The starting design is an 84-residue helical minibinder that lays its second helix across a mostly helical patch of 50S ribosomal protein L30 from a Candidatus Woesearchaeota archaeon.

Target sequence: MIAAVLVRGLIGTRAGTRDTLMMLRLRKKHACVILQDNATNRGMLKKSKDFIAYGPVDQSTVDELKKNRKQVNEKPLVFSMAPPRGGYERKGIKKTHAQGGVLGFRKEMNTLLKKMM

Starting design: GKERLLEEYKELLNSPDEDDRGYAVPRIMMFIRRYKGKVSEEDRKAFKEAYDKADENAANEEVVELAKKILENYGDLVAEFLAQ

Here is the predicted structure of the unmutated complex.
Amino acid sequence: MIAAVLVRGLIGTRAGTRDTLMMLRLRKKHACVILQDNATNRGMLKKSKDFIAYGPVDQSTVDELKKNRKQVNEKPLVFSMAPPRGGYERKGIKKTHAQGGVLGFRKEMNTLLKKMM
Amino acid sequence: GKERLLEEYKELLNSPDEDDRGYAVPRIMMFIRRYKGKVSEEDRKAFKEAYDKADENAANEEVVELAKKILENYGDLVAEFLAQ
């Protein structure tokens, strides 16, 4: 399973990127979607990498989301998240995770999502 | 320009990386939805049927080949869509 969180607002976003985010069901800042790991979802996530944090998520974290957050869609599962306690990574929402920011792929999403519950 | 965007999507559909094909196919489905009055009913129905049959496997060979035909047959309109 892959989780993706929309970490940047959509105002001024190009139509192609907005279309891709809409297909991912990421409509508002701090929306979190849970996706199957398939070529379609990976392709859309990769092309949206400048607006999202994404990566593997375990079932126990998804179960916690169901208990603690408002679900706004069922298929795929989408949750409305709070801003992360303690903030995002130090270099912020415009730098990749590898650069010390929040954007793009990370090896696990459990830590970030637990801060956003 | 428009010609470069169209070439880029041809490259995505022919990519050995299934994630590139998996991204490109849903974009062609969106083109068909937005331009349905300008895409023949036959082409639209054939693509949609293959797209639905692929069931989240947009890297499926059948739907990828139909997407390539859409790019070939409607290239100017696809380029206009992609440039938005």

On helix 2, binder E18 forms a salt bridge with target R42, and binder D19 with R42 and K46. Binder Y23, P26 and M30 supply packing, while R27 and R34 pair with the target's own D19. Binder E56 and A58 hydrogen-bond near the end of helix 3 to the target's N38–T40 stretch. Every structure and change in binding here comes from a computer model judging predicted interfaces, and none is measured. Substitutions always refer to the binder, and each trial is compared with the working design, the best so far.

What happens when N60Q and E61P alter two helix 4 residues that have no steady hold on the target?

Prediction: The pair outperforms the start in silico and becomes the working design. Neither new residue makes steady contact, although binder L12 now meets target K47. Proline may help set the start of the helix, but the two effects cannot be separated.

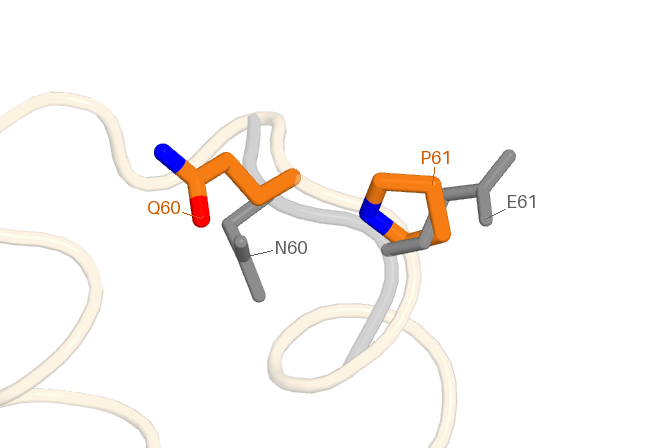
N60Q and E61P, with old side chains gray and new ones orange; target residues, blue in these close-ups, are too distant to appear. Throughout, dashed lines are the polar contacts of just the one model drawn; the text goes by what most predictions agree on, which may be fewer bonds.

Binder G22 in helix 2 and N57 in helix 3 only graze target A39 and T40. How do G22P and N57I fare together?

Prediction: They are expected to reduce affinity sharply, and the model finds no reliable placement for the binder. Proline could distort helix 2, though isoleucine may share the blame.

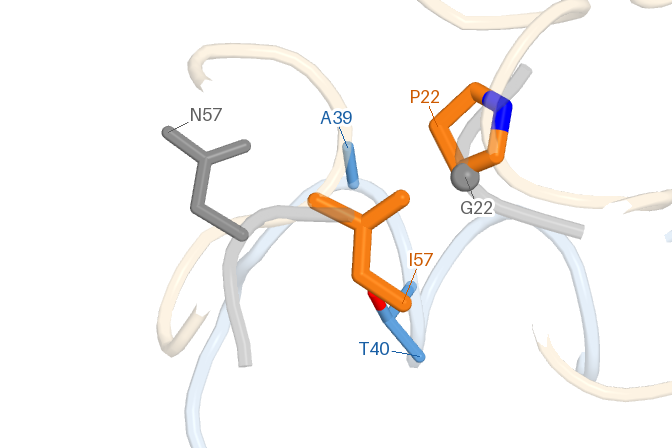
G22P and N57I overlaid on the working design's pose, beside target A39 and T40.

Binder P26, in helix 2, rests against target M23. What does P26W do there?

Prediction: It underperforms badly in silico. No trustworthy complex emerges, suggesting that the large indole ring cannot fit between the partners.

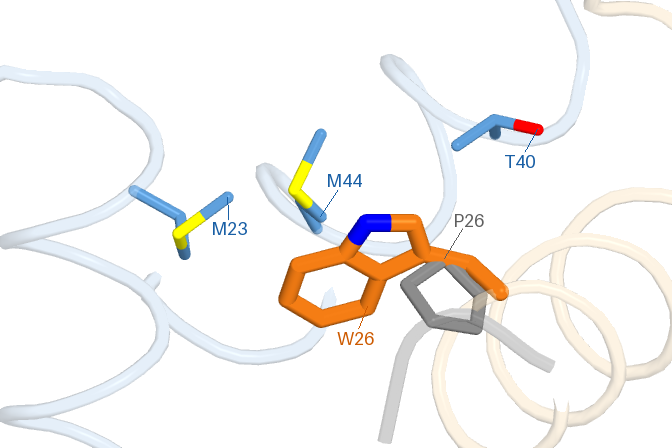
P26W with target M23, T40 and M44.

Does L5V matter, at a helix 1 position with no steady target contact?

Prediction: Computed affinity is essentially unchanged, and the working design keeps leucine. Valine also stays off the target. The contact between binder L12 and target K47 disappears, so it probably contributes little.

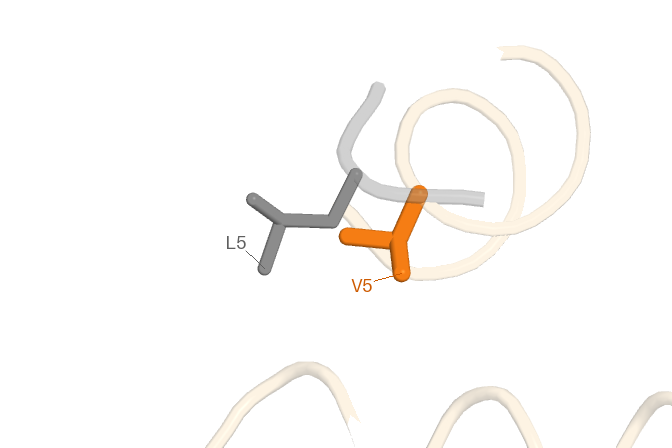
L5V, with no target residue close enough to draw.

Binder D17 sits in the loop before helix 2, brushing target K46. What follows from D17L?

Prediction: A large loss of affinity is expected, with no convincing bound arrangement. Leucine removes a negative charge near the lysine, and may also remove an aspartate's ability to cap the neighboring helix.

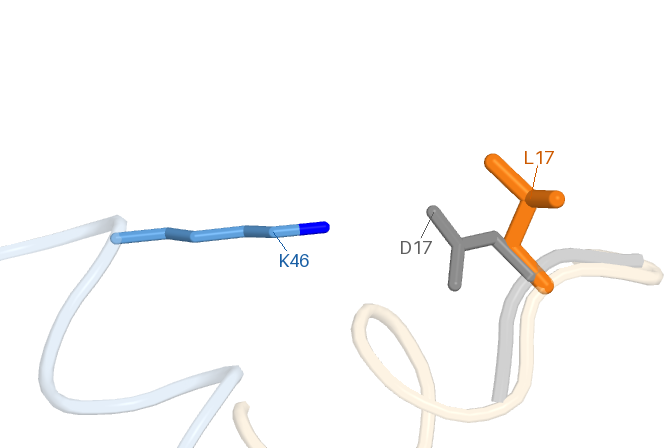
D17L beside target K46.

Back at the proline that leans on target M23, what is the effect of P26A?

Prediction: This variant far outperforms the working design in silico and replaces it. A26 packs against target M44, while binder M29 gains target M23, M30 gains T20, and Y51 gains T40. The L12 contact goes, as do the backbone hydrogen bonds from binder E56 and A58 to T40. Alanine is small and restores a backbone NH, which plausibly lets helix 2 settle more snugly.

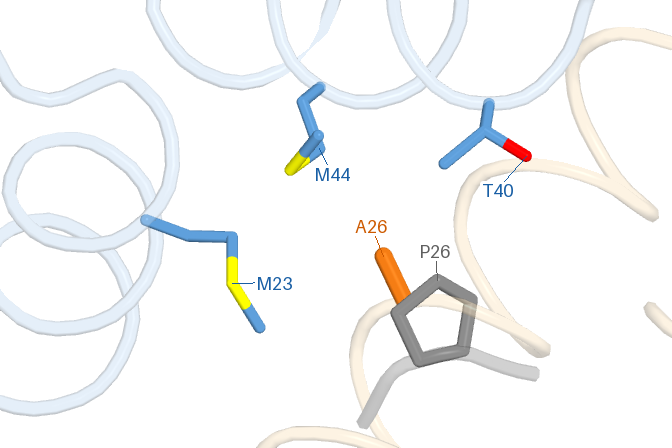
P26A among target M23, T40 and M44.

Binder M30 now lies against target D19, T20 and M23, and binder D55, in helix 3, hydrogen-bonds to target N38. What about M30Y with D55Y?

Prediction: The combination is expected to reduce affinity greatly. Y30 keeps D19 and M23 but misses T20, and Y55 trades the hydrogen bonds for packing on target Q36. Binder M29 and Y51 lose their contacts too. Either ring could be disturbing the fit.

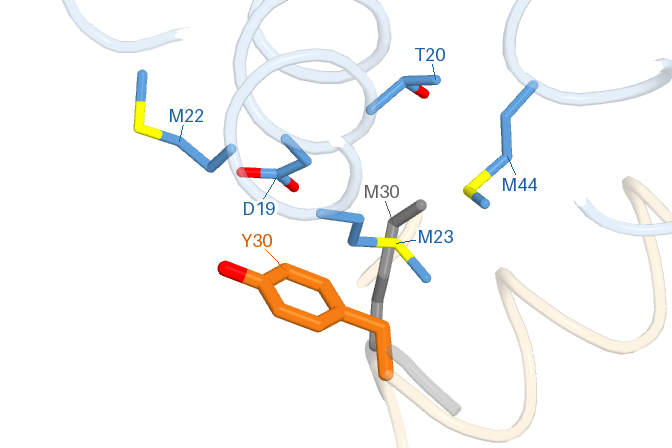
M30Y with target D19, T20, M22, M23 and M44.

Binder V78, in helix 4, makes no steady contact with the target. How does V78A compare?

Prediction: It underperforms in silico. A78 is likewise off the interface, and binder Q84 gains a backbone hydrogen bond to target G16, but Y51 leaves target T40 and D55 loses a hydrogen bond to target N38. Trimming valine may loosen the core that positions helix 3.

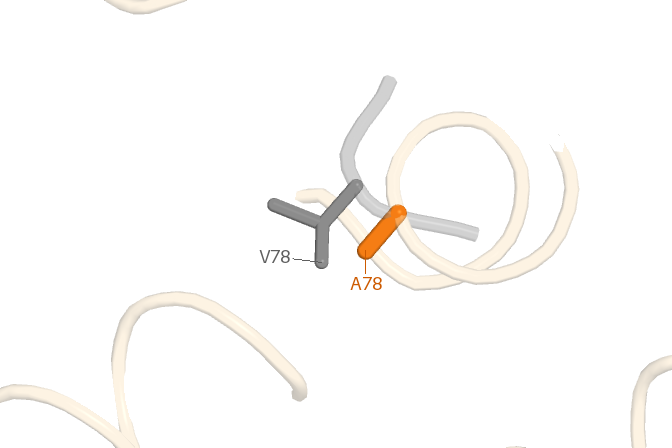
V78A, with no target residue in range.

What if M30Q alone changes the methionine that spans target D19, T20 and M23?

Prediction: Expected affinity falls steeply. Q30 still touches D19 and M23, even hydrogen-bonding to the D19 backbone, but loses T20. The packing of binder M29 and Y51 and a hydrogen bond from D55 also go. A polar amide seems a poor replacement for methionine's flexible, greasy tip.

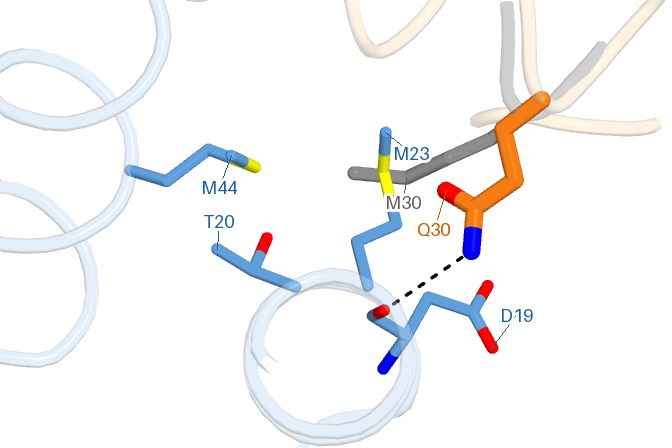
M30Q with target D19, T20, M23 and M44.

Binder Y51 reaches from helix 3 to pack against target T40. Where does Y51D leave the design?

Prediction: In silico, it underperforms by a wide margin. D51 has no steady target contact, and binder D55 loses its hydrogen bonds to target N38. The short, charged side chain probably cannot brace this edge as the ring does.

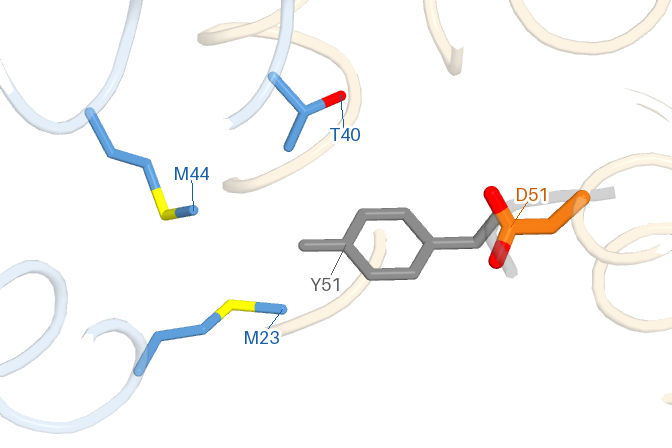
Y51D near target M23, T40 and M44.

Binder Y23 covers target G43, M44 and K47, while F81 in helix 4 just skims target D19. What comes of Y23L with F81Y?

Prediction: Together they are expected to reduce affinity markedly. L23 touches the same residues and Y81 hydrogen-bonds to target D19, yet binder M30 loses target T20, Y51 loses T40, and D55 loses its backbone bond to N38. Leucine may fill the site less well, or the added hydroxyl may shift the binder.

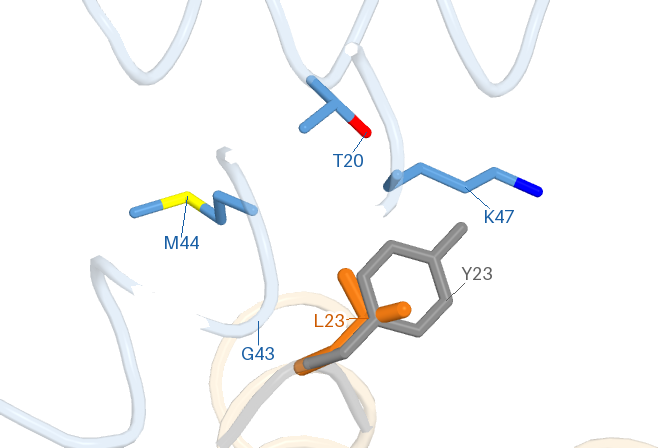
Y23L against target T20, G43, M44 and K47.

Binder R27, in helix 2, forms a salt bridge with target D19. How does the model respond to R27N?

Prediction: The variant underperforms severely in silico, without a dependable docking position. Asparagine is neutral and much shorter, so losing the charge pair is the likely cause.

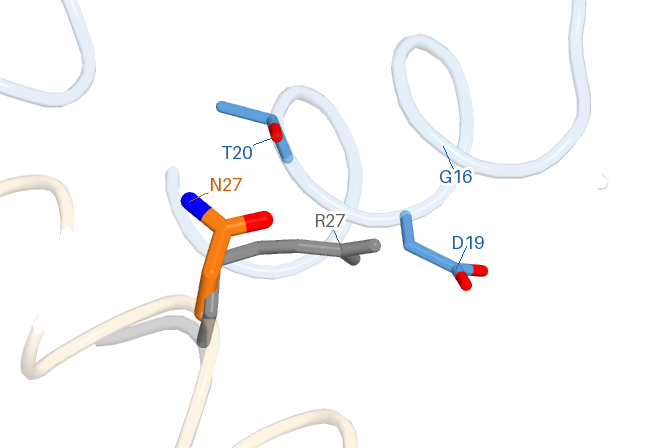
R27N near target G16, D19 and T20.

Binder G22 makes only glancing contact with target A39 and T40. What does G22N do on its own?

Prediction: It is expected to reduce affinity drastically, and the binder's placement becomes uncertain. What looks like spare room may be a close approach between helices that leaves no space for an amide.

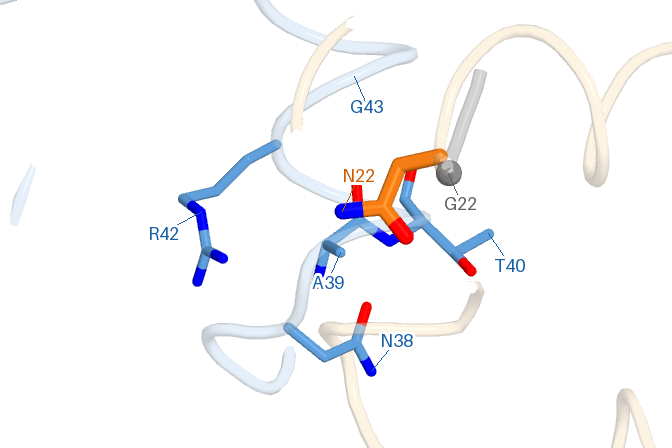
G22N superimposed on the working design's pose, with target N38, A39, T40, R42 and G43.

Binder D55 hydrogen-bonds to target N38, including through the backbone. What changes with D55N?

Prediction: This substitution is expected to enhance affinity, and it joins the working design. N55 keeps the backbone bond to N38, and its other hydrogen bond goes to target T40. The amide has aspartate's reach but can donate as well as accept, which may suit these uncharged polar neighbors.

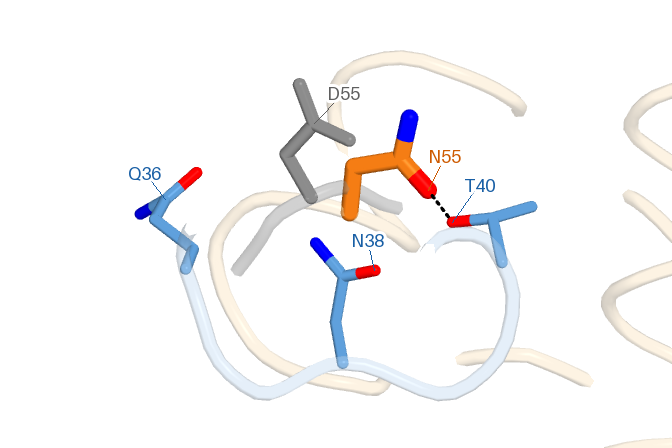
D55N with target Q36, N38 and T40.

And G22A, which adds just a methyl group to the glycine skirting target A39 and T40?

Prediction: It heavily underperforms the working design in silico, yielding no credible complex. Alanine normally favors helices, so crowding is a likelier explanation than a weakened helix.

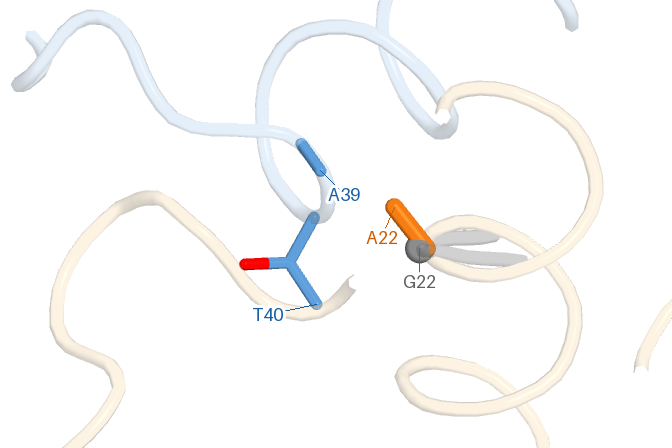
G22A placed on the working design's pose, next to target A39 and T40.

Binder A26 touches target M44, and M30 contacts target D19, T20 and M23. What is the result of A26L with M30F?

Prediction: A major drop in affinity is expected, and the model cannot seat the binder with confidence. Added bulk on successive turns may push helix 2 away, though neither substitution is tested alone.

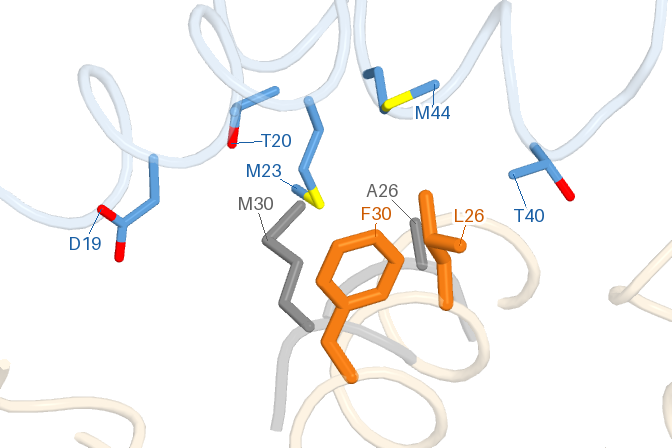
A26L and M30F with target D19, T20, M23, T40 and M44.

Binder N55 hydrogen-bonds to target N38 and T40. How does N55E perform?

Prediction: Glutamate underperforms asparagine in silico. E55 merely brushes target Q36, N38 and T40, and a new salt bridge between binder D17 and target K46 does not compensate. Since the equally charged aspartate does form hydrogen bonds here, the extra length is the likely problem.

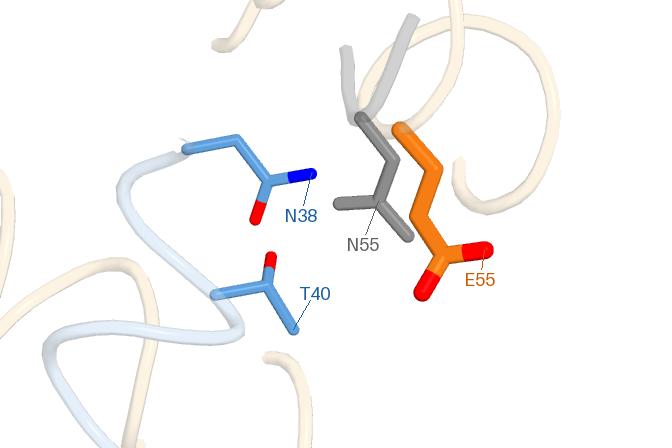
N55E beside target N38 and T40.

Neither binder E11 in helix 1 nor L77 in helix 4 steadily touches the target. What do E11N and L77P bring?

Prediction: The pair is expected to reduce affinity substantially. Both remain off the interface, but binder Y51 and N55 lose their contacts, while E56 and A58 regain backbone bonds to target T40. Proline within helix 4 could distort the fold, although its effect is not isolated.

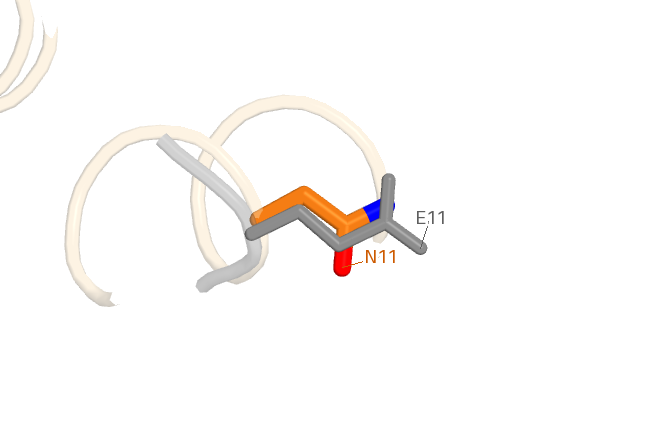
E11N, with no target residue near enough to show.

What does G22L make of the light contact between binder G22 and target A39 and T40?

Prediction: It strongly underperforms in silico, with no reliable binding geometry. As with alanine and asparagine, the side chain probably obstructs the approach of helix 2.

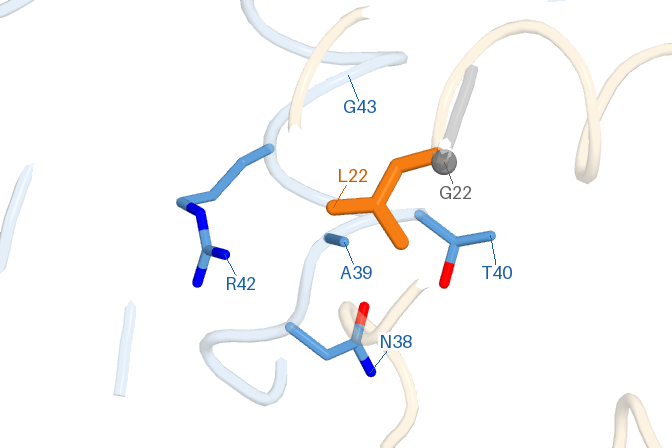
G22L laid over the working design's pose, with target N38, A39, T40, R42 and G43.

The best design overall carries P26A, D55N, N60Q and E61P. It far outperforms the start in silico, with a confidently modelled interface.

Final design: GKERLLEEYKELLNSPDEDDRGYAVARIMMFIRRYKGKVSEEDRKAFKEAYDKANENAAQPEVVELAKKILENYGDLVAEFLAQ

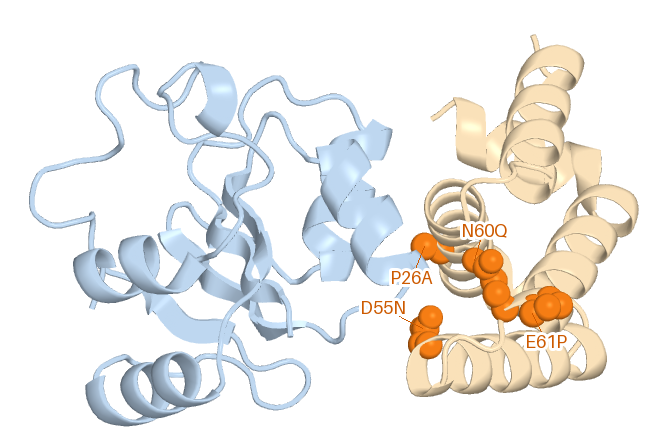
The final complex, with the target pale blue, the binder pale orange and the side chains that differ from the start as orange spheres.

For this target, the predictions favor a closely seated helix, with glycine at binder position 22 and alanine at 26. Around these they favor hydrophobic packing from binder M29 and M30 on target M23, with M30 also reaching T20. Binder Y23 covers target G43, M44 and K47, though it is never changed alone.

Complementary charges flank that center. Binder E18 and D19 face target R42 and K46, with D17 worth keeping nearby, and binder R27 and R34 face target D19. Of these salt bridges, only that of R27 is tested directly. On helix 3, the model prefers tyrosine at 51 against target T40 and a short, neutral amide at 55 for N38 and T40.

The predictions argue against any side chain at 22, bulk at 26, a polar replacement for M30, loss of the arginine at 27 or the ring at 51, and a longer acid at 55. They also advise care in helix 4, where substitutions that never touch the target can still lower computed affinity.